Researcher: An aromatic tryptophan sits on one of the strands at this site, on the cyclophilin-like domain-containing protein from Acidaminobacter sp. The binder is a helical miniprotein of 71 residues.

Target: MIITAGSYNFTVTLEKNSSAEALKQYLANEPVTLSLDDYAGMEKVGDLGTTLPRNDTQITTISGDVILYLGDQFSIYYGKNSWNFTMLGHIDDVEHLEEALGKGSIEVTLSLN

Starting binder: GEEEREKLRKAAKKQMDENLGRRRIILENGGKPRLVKLFLIRAKELDDKYEKAFPDLAEDFRKSVAELMAQ

Predicted structure:
């Protein structure tokens, strides 16, 4: 999966779970653009636009974690938070992630390729 | 045991304090209604998690949340 933020593209290795499989189906026909807001300097979070199956477990996030929260909230983490989350995947290379995400709200595009 | 319970109580208090601190950061960054709603959802999850084990902490936490929301 690819996350596009402005001129930056991030390759995401998806988890092997029903949540990530449902995400791939959601993206199957066309890319999806999301509006993400900054939550407390640790994540960019927004409405996915659909509800996916949940596979919640206790997770302490690291930069690059791609999280489903409550089945319908999509998050890109660049900070640390510990809670009951569904792991969707992880960004392979986080070197420019914070630069790409910026300080405020951002639009990102999700695509399979 | 009693030592393990006290350790869990300290962890619960820490999570609650961290959650309350995040509300202040959200307000300083514009206080968008979607983010405030997300804060309240996460606060309710903490309350639900700890109410049975530590009802005194959960009550104090609910009061603190209500106080911040009235501000």
């Amino acid at each position: 999966m690819i996350i596009t933020a402005g001129s930056y593209n991030f390759t995401v290795t998806l988890e092997k779970n029903s949540s990530a499989e449902a995400l791939k189906q959601y993206l199957a026909n066309e890319p999806v653009t999301l509006s993400l807001d900054d939550y407390a300097g640790m994540e960019k979070v927004g409405d996915l636009g659909t509800t996916l199956p949940r596979n919640d477990t206790q997770i302490t996030t690291i930069s690059g974690d791609v999280i489903l929260y409550l089945g319908d909230q999509f998050s890109i983490y660049y900070g640390k938070n510990s809670w009951n989350f569904t792991m969707l995947g992880h960004i392979d290379d986080v070197e420019h992630l914070e630069e790409a995400l910026g300080k405020g709200s951002i639009e990102v595009t999700l695509s399979l390729n | 045991g009693e030592e393990e319970r006290e350790k869990l109580r300290k962890a619960a208090k820490k999570q609650m304090d961290e959650n309350l601190g995040r509300r202040r950061i959200i307000l300083e960054n514009g206080g968008k209604p979607r983010l405030v709603k997300l804060f309240l959802i996460r606060a309710k999850e903490l309350d639900d998690k700890y109410e049975k084990a530590f009802p005194d902490l959960a009550e104090d936490f609910r009061k603190s949340v209500a106080e911040l929301m009235a501000q």

Modeller: That is the target's Trp83, which shares the site with Tyr39, Tyr69 and the acidic Asp37 and Glu43. All structures and binding effects here come from evaluating modelled interfaces, not from measurement. Each mutant is compared with the baseline, the best design so far.

Researcher: How does L38P change predicted affinity?

Modeller: It falls sharply. The binder's Leu38, in helix 2, rests against the target's Val45 and Tyr69, and the mutant has no reliable placement. Proline probably both removes that hydrophobic contact and disrupts the helix.

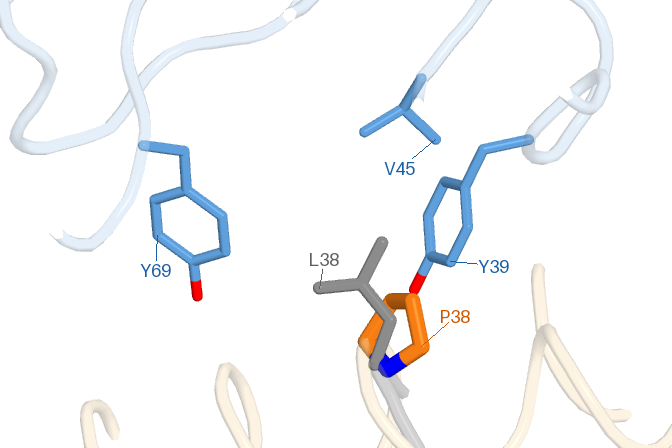
L38P overlaid on the baseline pose near Tyr39, Val45 and Tyr69, with the old side chain gray, the new one orange and target residues blue. Only one of the repeated predictions is pictured each time, with dashes for its possible hydrogen bonds; the discussion ignores those that don't recur across predictions.

Researcher: Is K32Y predicted to bind more tightly?

Modeller: No, far more weakly. From a binder loop, Lys32 forms a salt bridge with the target's Asp37 and a hydrogen bond to its Ser105. With tyrosine the binding mode becomes uncertain, plausibly because the positive charge is gone.

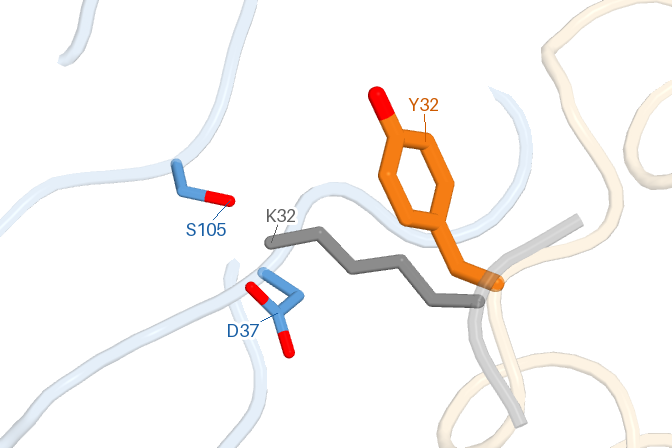
K32Y overlaid on the baseline pose, with the target's Asp37 and Ser105.

Researcher: Does R34H leave predicted binding intact?

Modeller: Yes, essentially untouched. This helix 2 position trades a salt bridge with the target's Asp37 for a hydrogen bond to its Gln73, and a few contacts shift elsewhere. Arginine seems replaceable here, but without a gain the baseline stays.

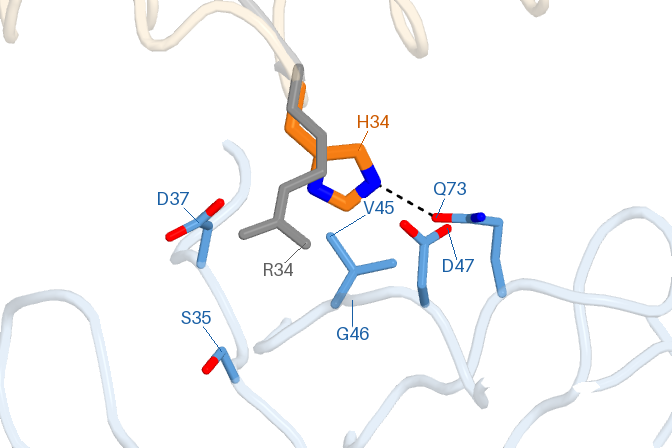
R34H with target residues including Asp37 and Gln73.

Researcher: Is M69E a tighter or a looser binder in the model?

Modeller: Looser, and its pose is uncertain. The binder's Met69, in helix 3, has no lasting contact with the target, so contacts don't explain this. A charge there might unsettle the binder's own fold.

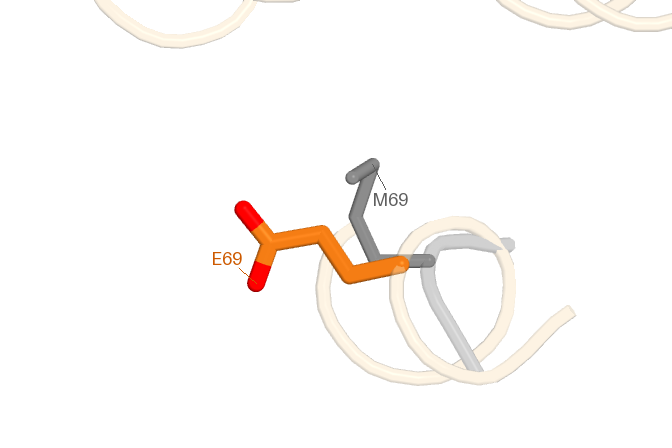
M69E overlaid on the baseline pose, with no target residue close enough to draw.

Researcher: What does V65I do to predicted affinity?

Modeller: It rises, and this mutant becomes the baseline. Neither side chain at this helix 3 position steadily touches the target. Elsewhere, the binder's Arg42 gains packing against the target's Trp83 while the binder's Glu45 loses it. R34H shows that same exchange without a gain, so the cause is unclear, though isoleucine may fill the binder's interior better.

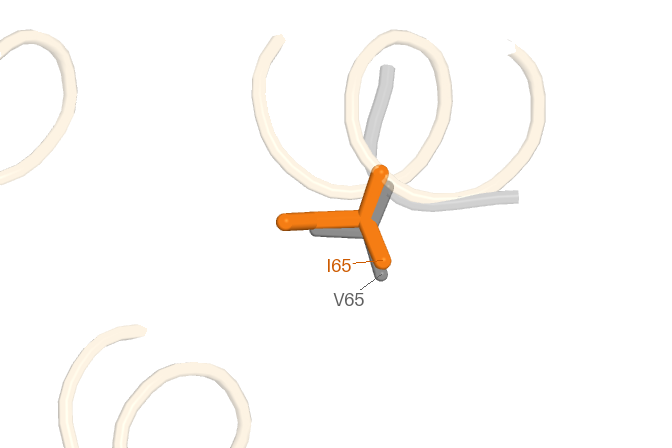
V65I, with no target residue close enough to draw.

Researcher: Does the model have I25S binding more tightly?

Modeller: No, binding is weaker. Ile25, in binder helix 1, lies against the target's Ala40. Serine still reaches it, but is small and polar, and presumably covers that methyl group less well. The binder's Leu38 also loses contact with the target's Tyr39, while its Lys32 gains packing against Asp37.

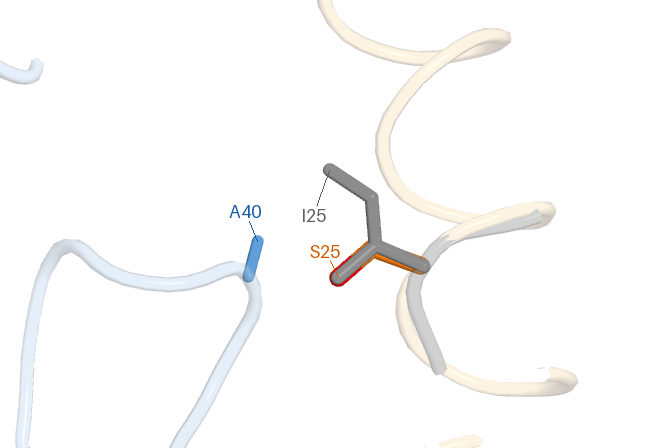
I25S beside the target's Ala40.

Researcher: Does predicted binding survive R42L?

Modeller: No, it is badly impaired. Arg42, in binder helix 2, lies against the target's Tyr39, Tyr69 and Trp83 and forms a salt bridge with its Glu43. The leucine mutant has no dependable pose. These rings look hydrophobic, but the spot seems to need arginine's reach and charged tip.

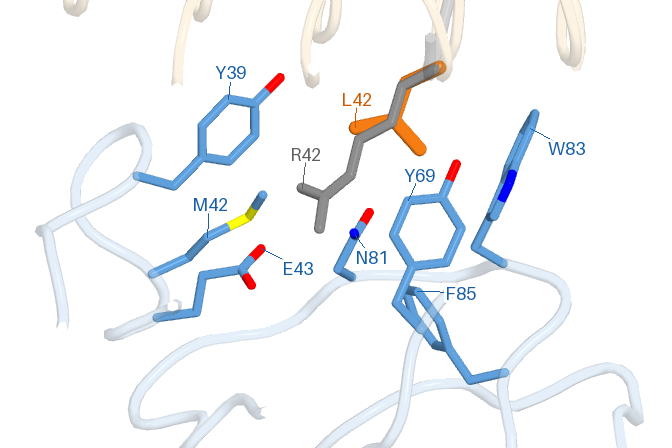
R42L with target residues including Tyr39, Glu43, Tyr69 and Trp83.

Researcher: Is E45V predicted to be tighter or looser?

Modeller: Much looser. Glu45, in binder helix 2, hydrogen-bonds to the target's Tyr69 and Trp83 and leans against the tyrosine ring. Valine cannot accept those bonds, which may be why the mutant finds no convincing placement.

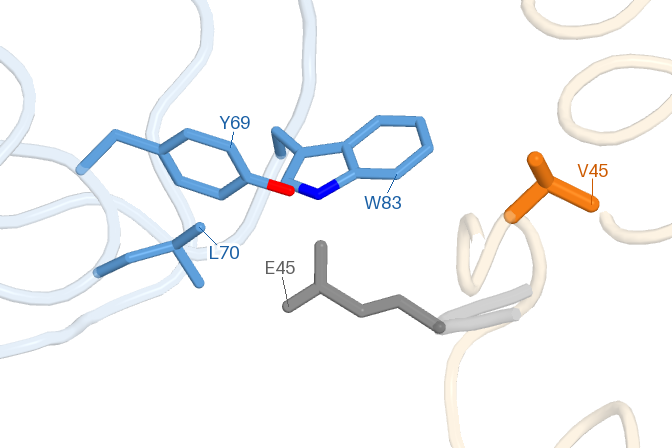
E45V overlaid on the baseline pose, with the target's Tyr69, Leu70 and Trp83.

Researcher: And how does predicted affinity respond to E45M?

Modeller: It drops steeply, again with an uncertain pose. Methionine is long, flexible and comfortable in helices, so valine's short, branched shape is unlikely to be the whole story. Both lack the carboxylate that accepts hydrogen bonds from the target's tyrosine hydroxyl and tryptophan NH.

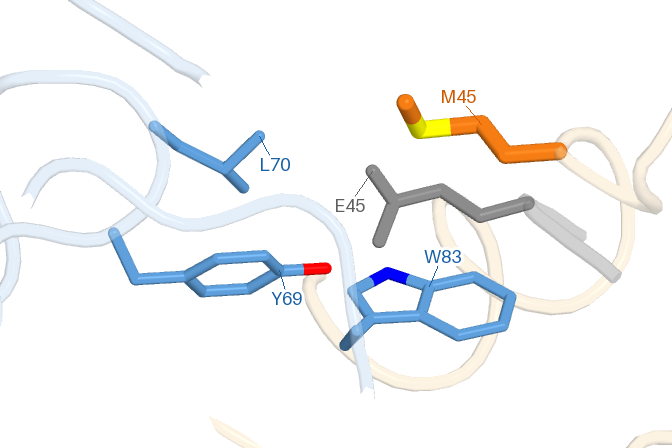
E45M with the target's Tyr69, Leu70 and Trp83.

Researcher: Is R42K expected to bind more tightly?

Modeller: No, far more weakly. Lysine keeps the charge and still touches all three target rings, but the salt bridge to Glu43 disappears, and the binder's Gln15 loses contact with the target's Trp83. Together with R42L, this suggests that arginine's flat guanidinium group matters, lying among the rings while reaching the acid.

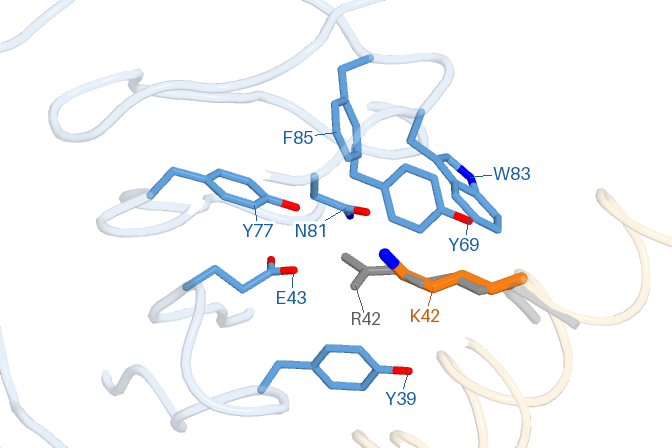
R42K with target residues including Tyr39, Glu43, Tyr69 and Trp83.

Researcher: Does L35R leave modelled binding intact?

Modeller: No, it impairs it severely. Leu35, in binder helix 2, sits against the target's Asp37, Asp38 and Tyr39. Two aspartates might seem to invite arginine, yet the mutant cannot be placed reliably. The position probably needs compact nonpolar packing more than it needs charge.

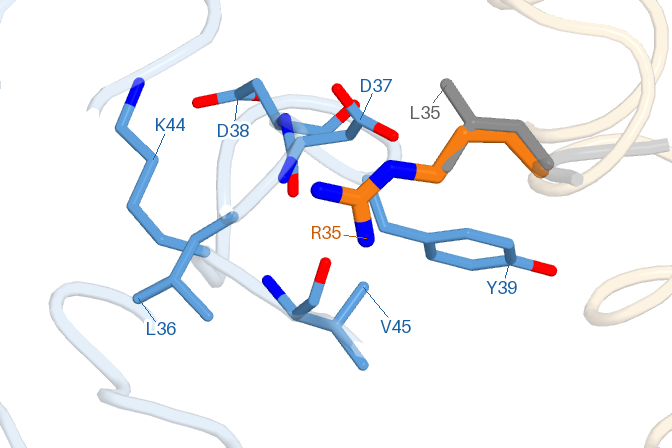
L35R overlaid on the baseline pose, with target residues including Asp37, Asp38 and Tyr39.

Researcher: Does R34Y come out tighter or looser in the predictions?

Modeller: Tighter, so it joins V65I in the baseline. Arginine offers only its salt bridge to the target's Asp37. Tyrosine spreads across the target's Asp37, Val45, Gly46 and Gln73, and hydrogen-bonds to Gln73 and the Gly46 backbone. Glycine's lack of a side chain likely leaves room for the ring. Histidine also bonds to Gln73 without a gain, so that bond alone seems insufficient.

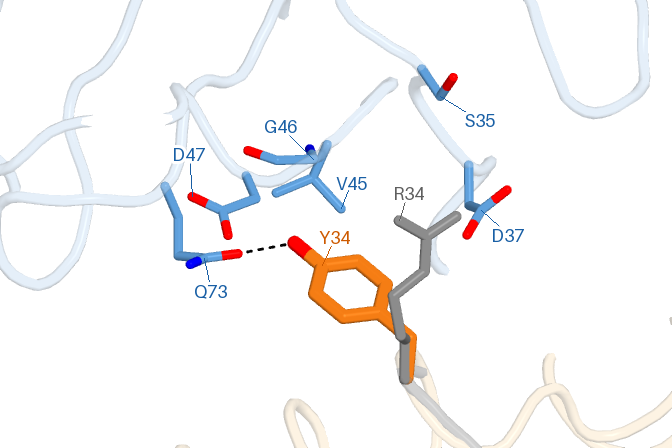
R34Y with target residues including Asp37, Val45, Gly46 and Gln73.

Researcher: What happens to predicted affinity with Y34F?

Modeller: It falls. Phenylalanine touches the same four target residues but makes neither hydrogen bond, and a new contact between the binder's Leu38 and the target's Tyr69 does not compensate. Since only the hydroxyl is removed, it appears to contribute beyond the ring's packing.

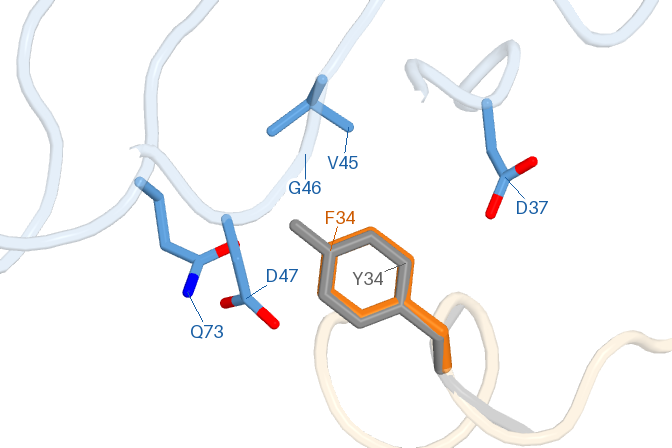
Y34F with target residues including Val45, Gly46 and Gln73.

Researcher: Is tighter binding predicted for R22Y?

Modeller: No, much weaker binding. Arg22, in binder helix 1, runs along the target's Ala40 and Met42 and hydrogen-bonds to its Asn81. Tyrosine keeps that packing and adds the target's Tyr39, but loses the hydrogen bond, apparently the more valuable contact.

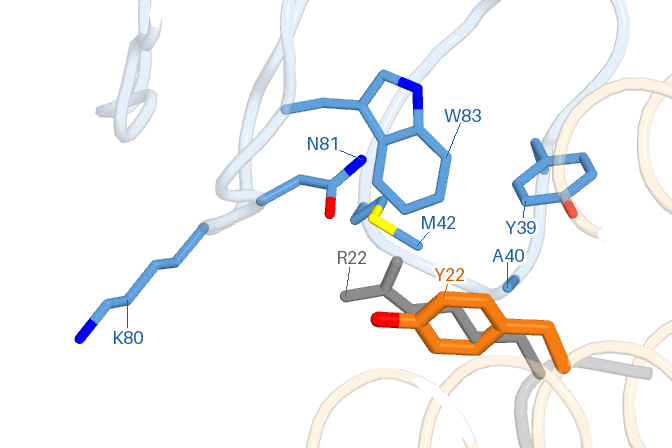
R22Y with target residues including Tyr39, Ala40, Met42 and Asn81.

Researcher: With Tyr34 now in the binder, does E45V leave predicted binding intact?

Modeller: No, the loss is again large and the pose unresolved. The added contacts at binder position 34 do not seem to replace Glu45's hydrogen bonds to the target's Tyr69 and Trp83.

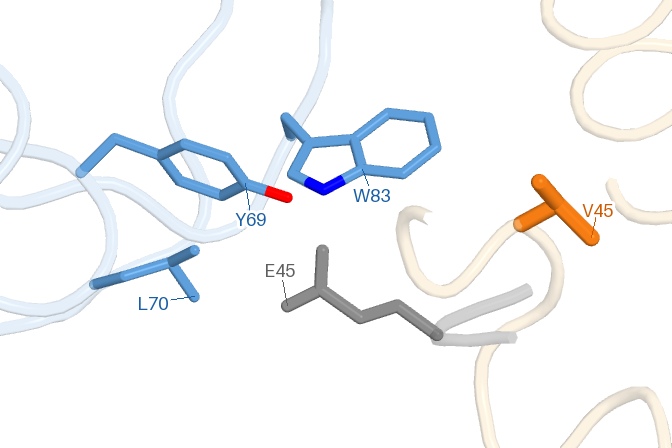
E45V overlaid on the Tyr34-containing baseline's pose, with the target's Tyr69, Leu70 and Trp83.

Researcher: Is R22S expected to be tighter or looser?

Modeller: Far looser. Serine touches only the target's Tyr39, giving up Ala40, Met42 and Asn81. The binder's Gln15 and Tyr34 also lose contact with the target's Trp83 and Asp37, respectively. Both replacements for Arg22, large and small, miss Asn81, which points to a need for a long hydrogen-bond donor.

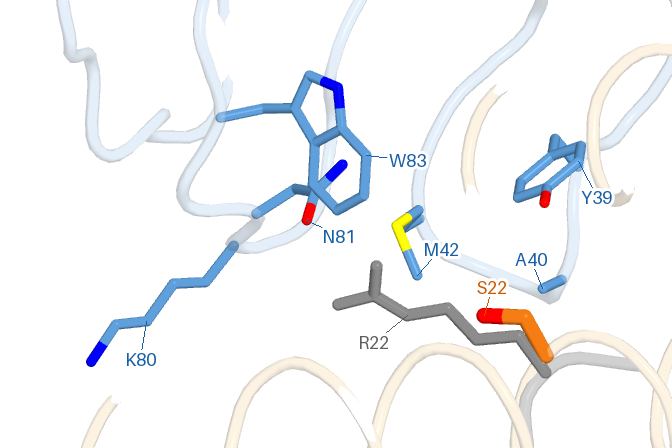
R22S with target residues including Tyr39, Ala40, Met42 and Asn81.

Researcher: How does predicted affinity move with L38Y?

Modeller: It falls a long way. In this baseline the binder's Leu38 nestles against the target's Tyr39 and Val45, and the tyrosine mutant has no trustworthy pose. The ring may be too bulky. With the proline result, this suggests a space suited to a medium-sized, helix-friendly side chain.

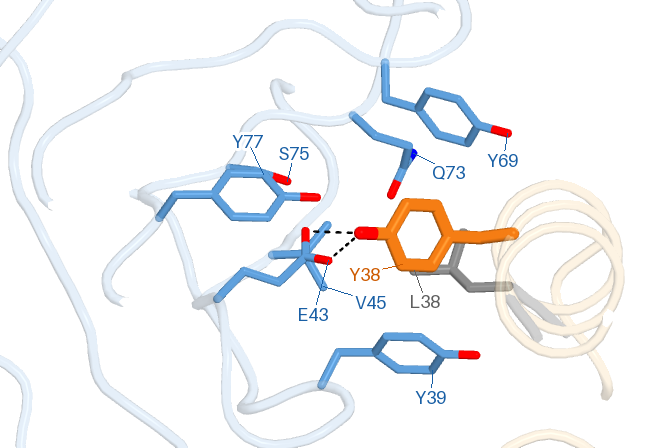
L38Y with target residues including Tyr39, Val45 and Tyr69.

Researcher: Does R23L bind more tightly in the model?

Modeller: Yes, far more tightly, and it becomes the baseline. Neither residue at this helix 1 position holds a steady target contact. Nearby, the binder's Asn19 gains the target's Trp83 and its Arg22 gains Tyr39, while hydrogen bonds from the binder's Gln15 to the target's Ser82 backbone and from Lys32 to Ser105 are lost. Leucine may stabilize or reposition the helix, but the contacts don't clearly account for so large a gain.

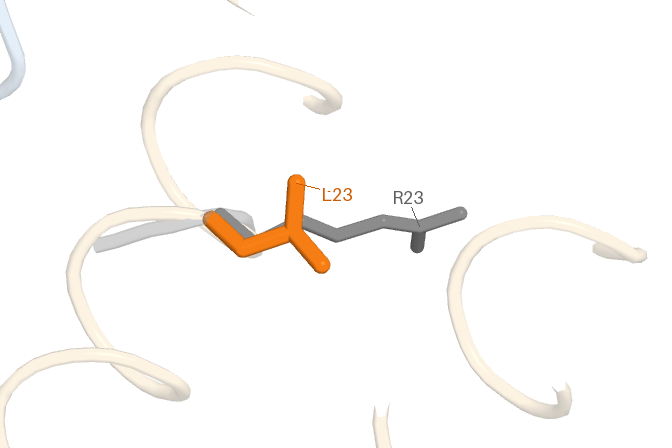
R23L, with no target residue close enough to draw.

Researcher: Which design is best overall?

Modeller: R23L/R34Y/V65I, which has a confidently modelled interface and is predicted to bind far better than the starting design.

Final binder: GEEEREKLRKAAKKQMDENLGRLRIILENGGKPYLVKLFLIRAKELDDKYEKAFPDLAEDFRKSIAELMAQ

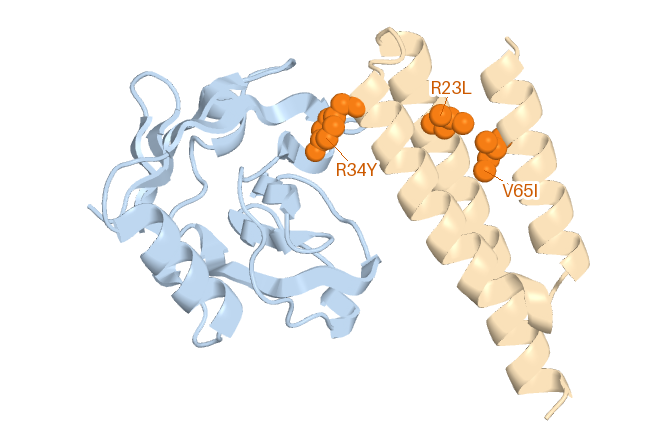
The final complex, with the target pale blue, the binder pale orange and the side chains changed by R23L/R34Y/V65I as orange spheres.

Researcher: So what does this target want from a binder?

Modeller: The predictions favor precise polar contacts set among aromatic rings. On binder helix 2, that means Arg42 lying among the target's Tyr39, Tyr69 and Trp83 while pairing with Glu43, and Glu45 accepting hydrogen bonds from Tyr69 and Trp83. Binder position 34 does best with tyrosine, its ring over the target's Gly46 and its hydroxyl bonded to Gln73. The Gly46 backbone bond is not retained in the final model.

They also favor the binder's Arg22 reaching the target's Asn81, and its Lys32 pairing with Asp37. Nonpolar packing comes from the binder's Ile25, Leu35 and Leu38, supported by Ile26, Phe39, Ile41 and Leu46, which no mutant tests. Away from the interface, the binder's Leu23 and Ile65 are preferred, perhaps for supporting its fold.

The predictions argue against replacing the binder's Arg22, Lys32, Arg42 or Glu45, where even lysine for Arg42 costs heavily. They also disfavor serine at binder position 25, phenylalanine for tyrosine at 34, arginine at 35, proline or a bulky ring at 38, and glutamate at 69.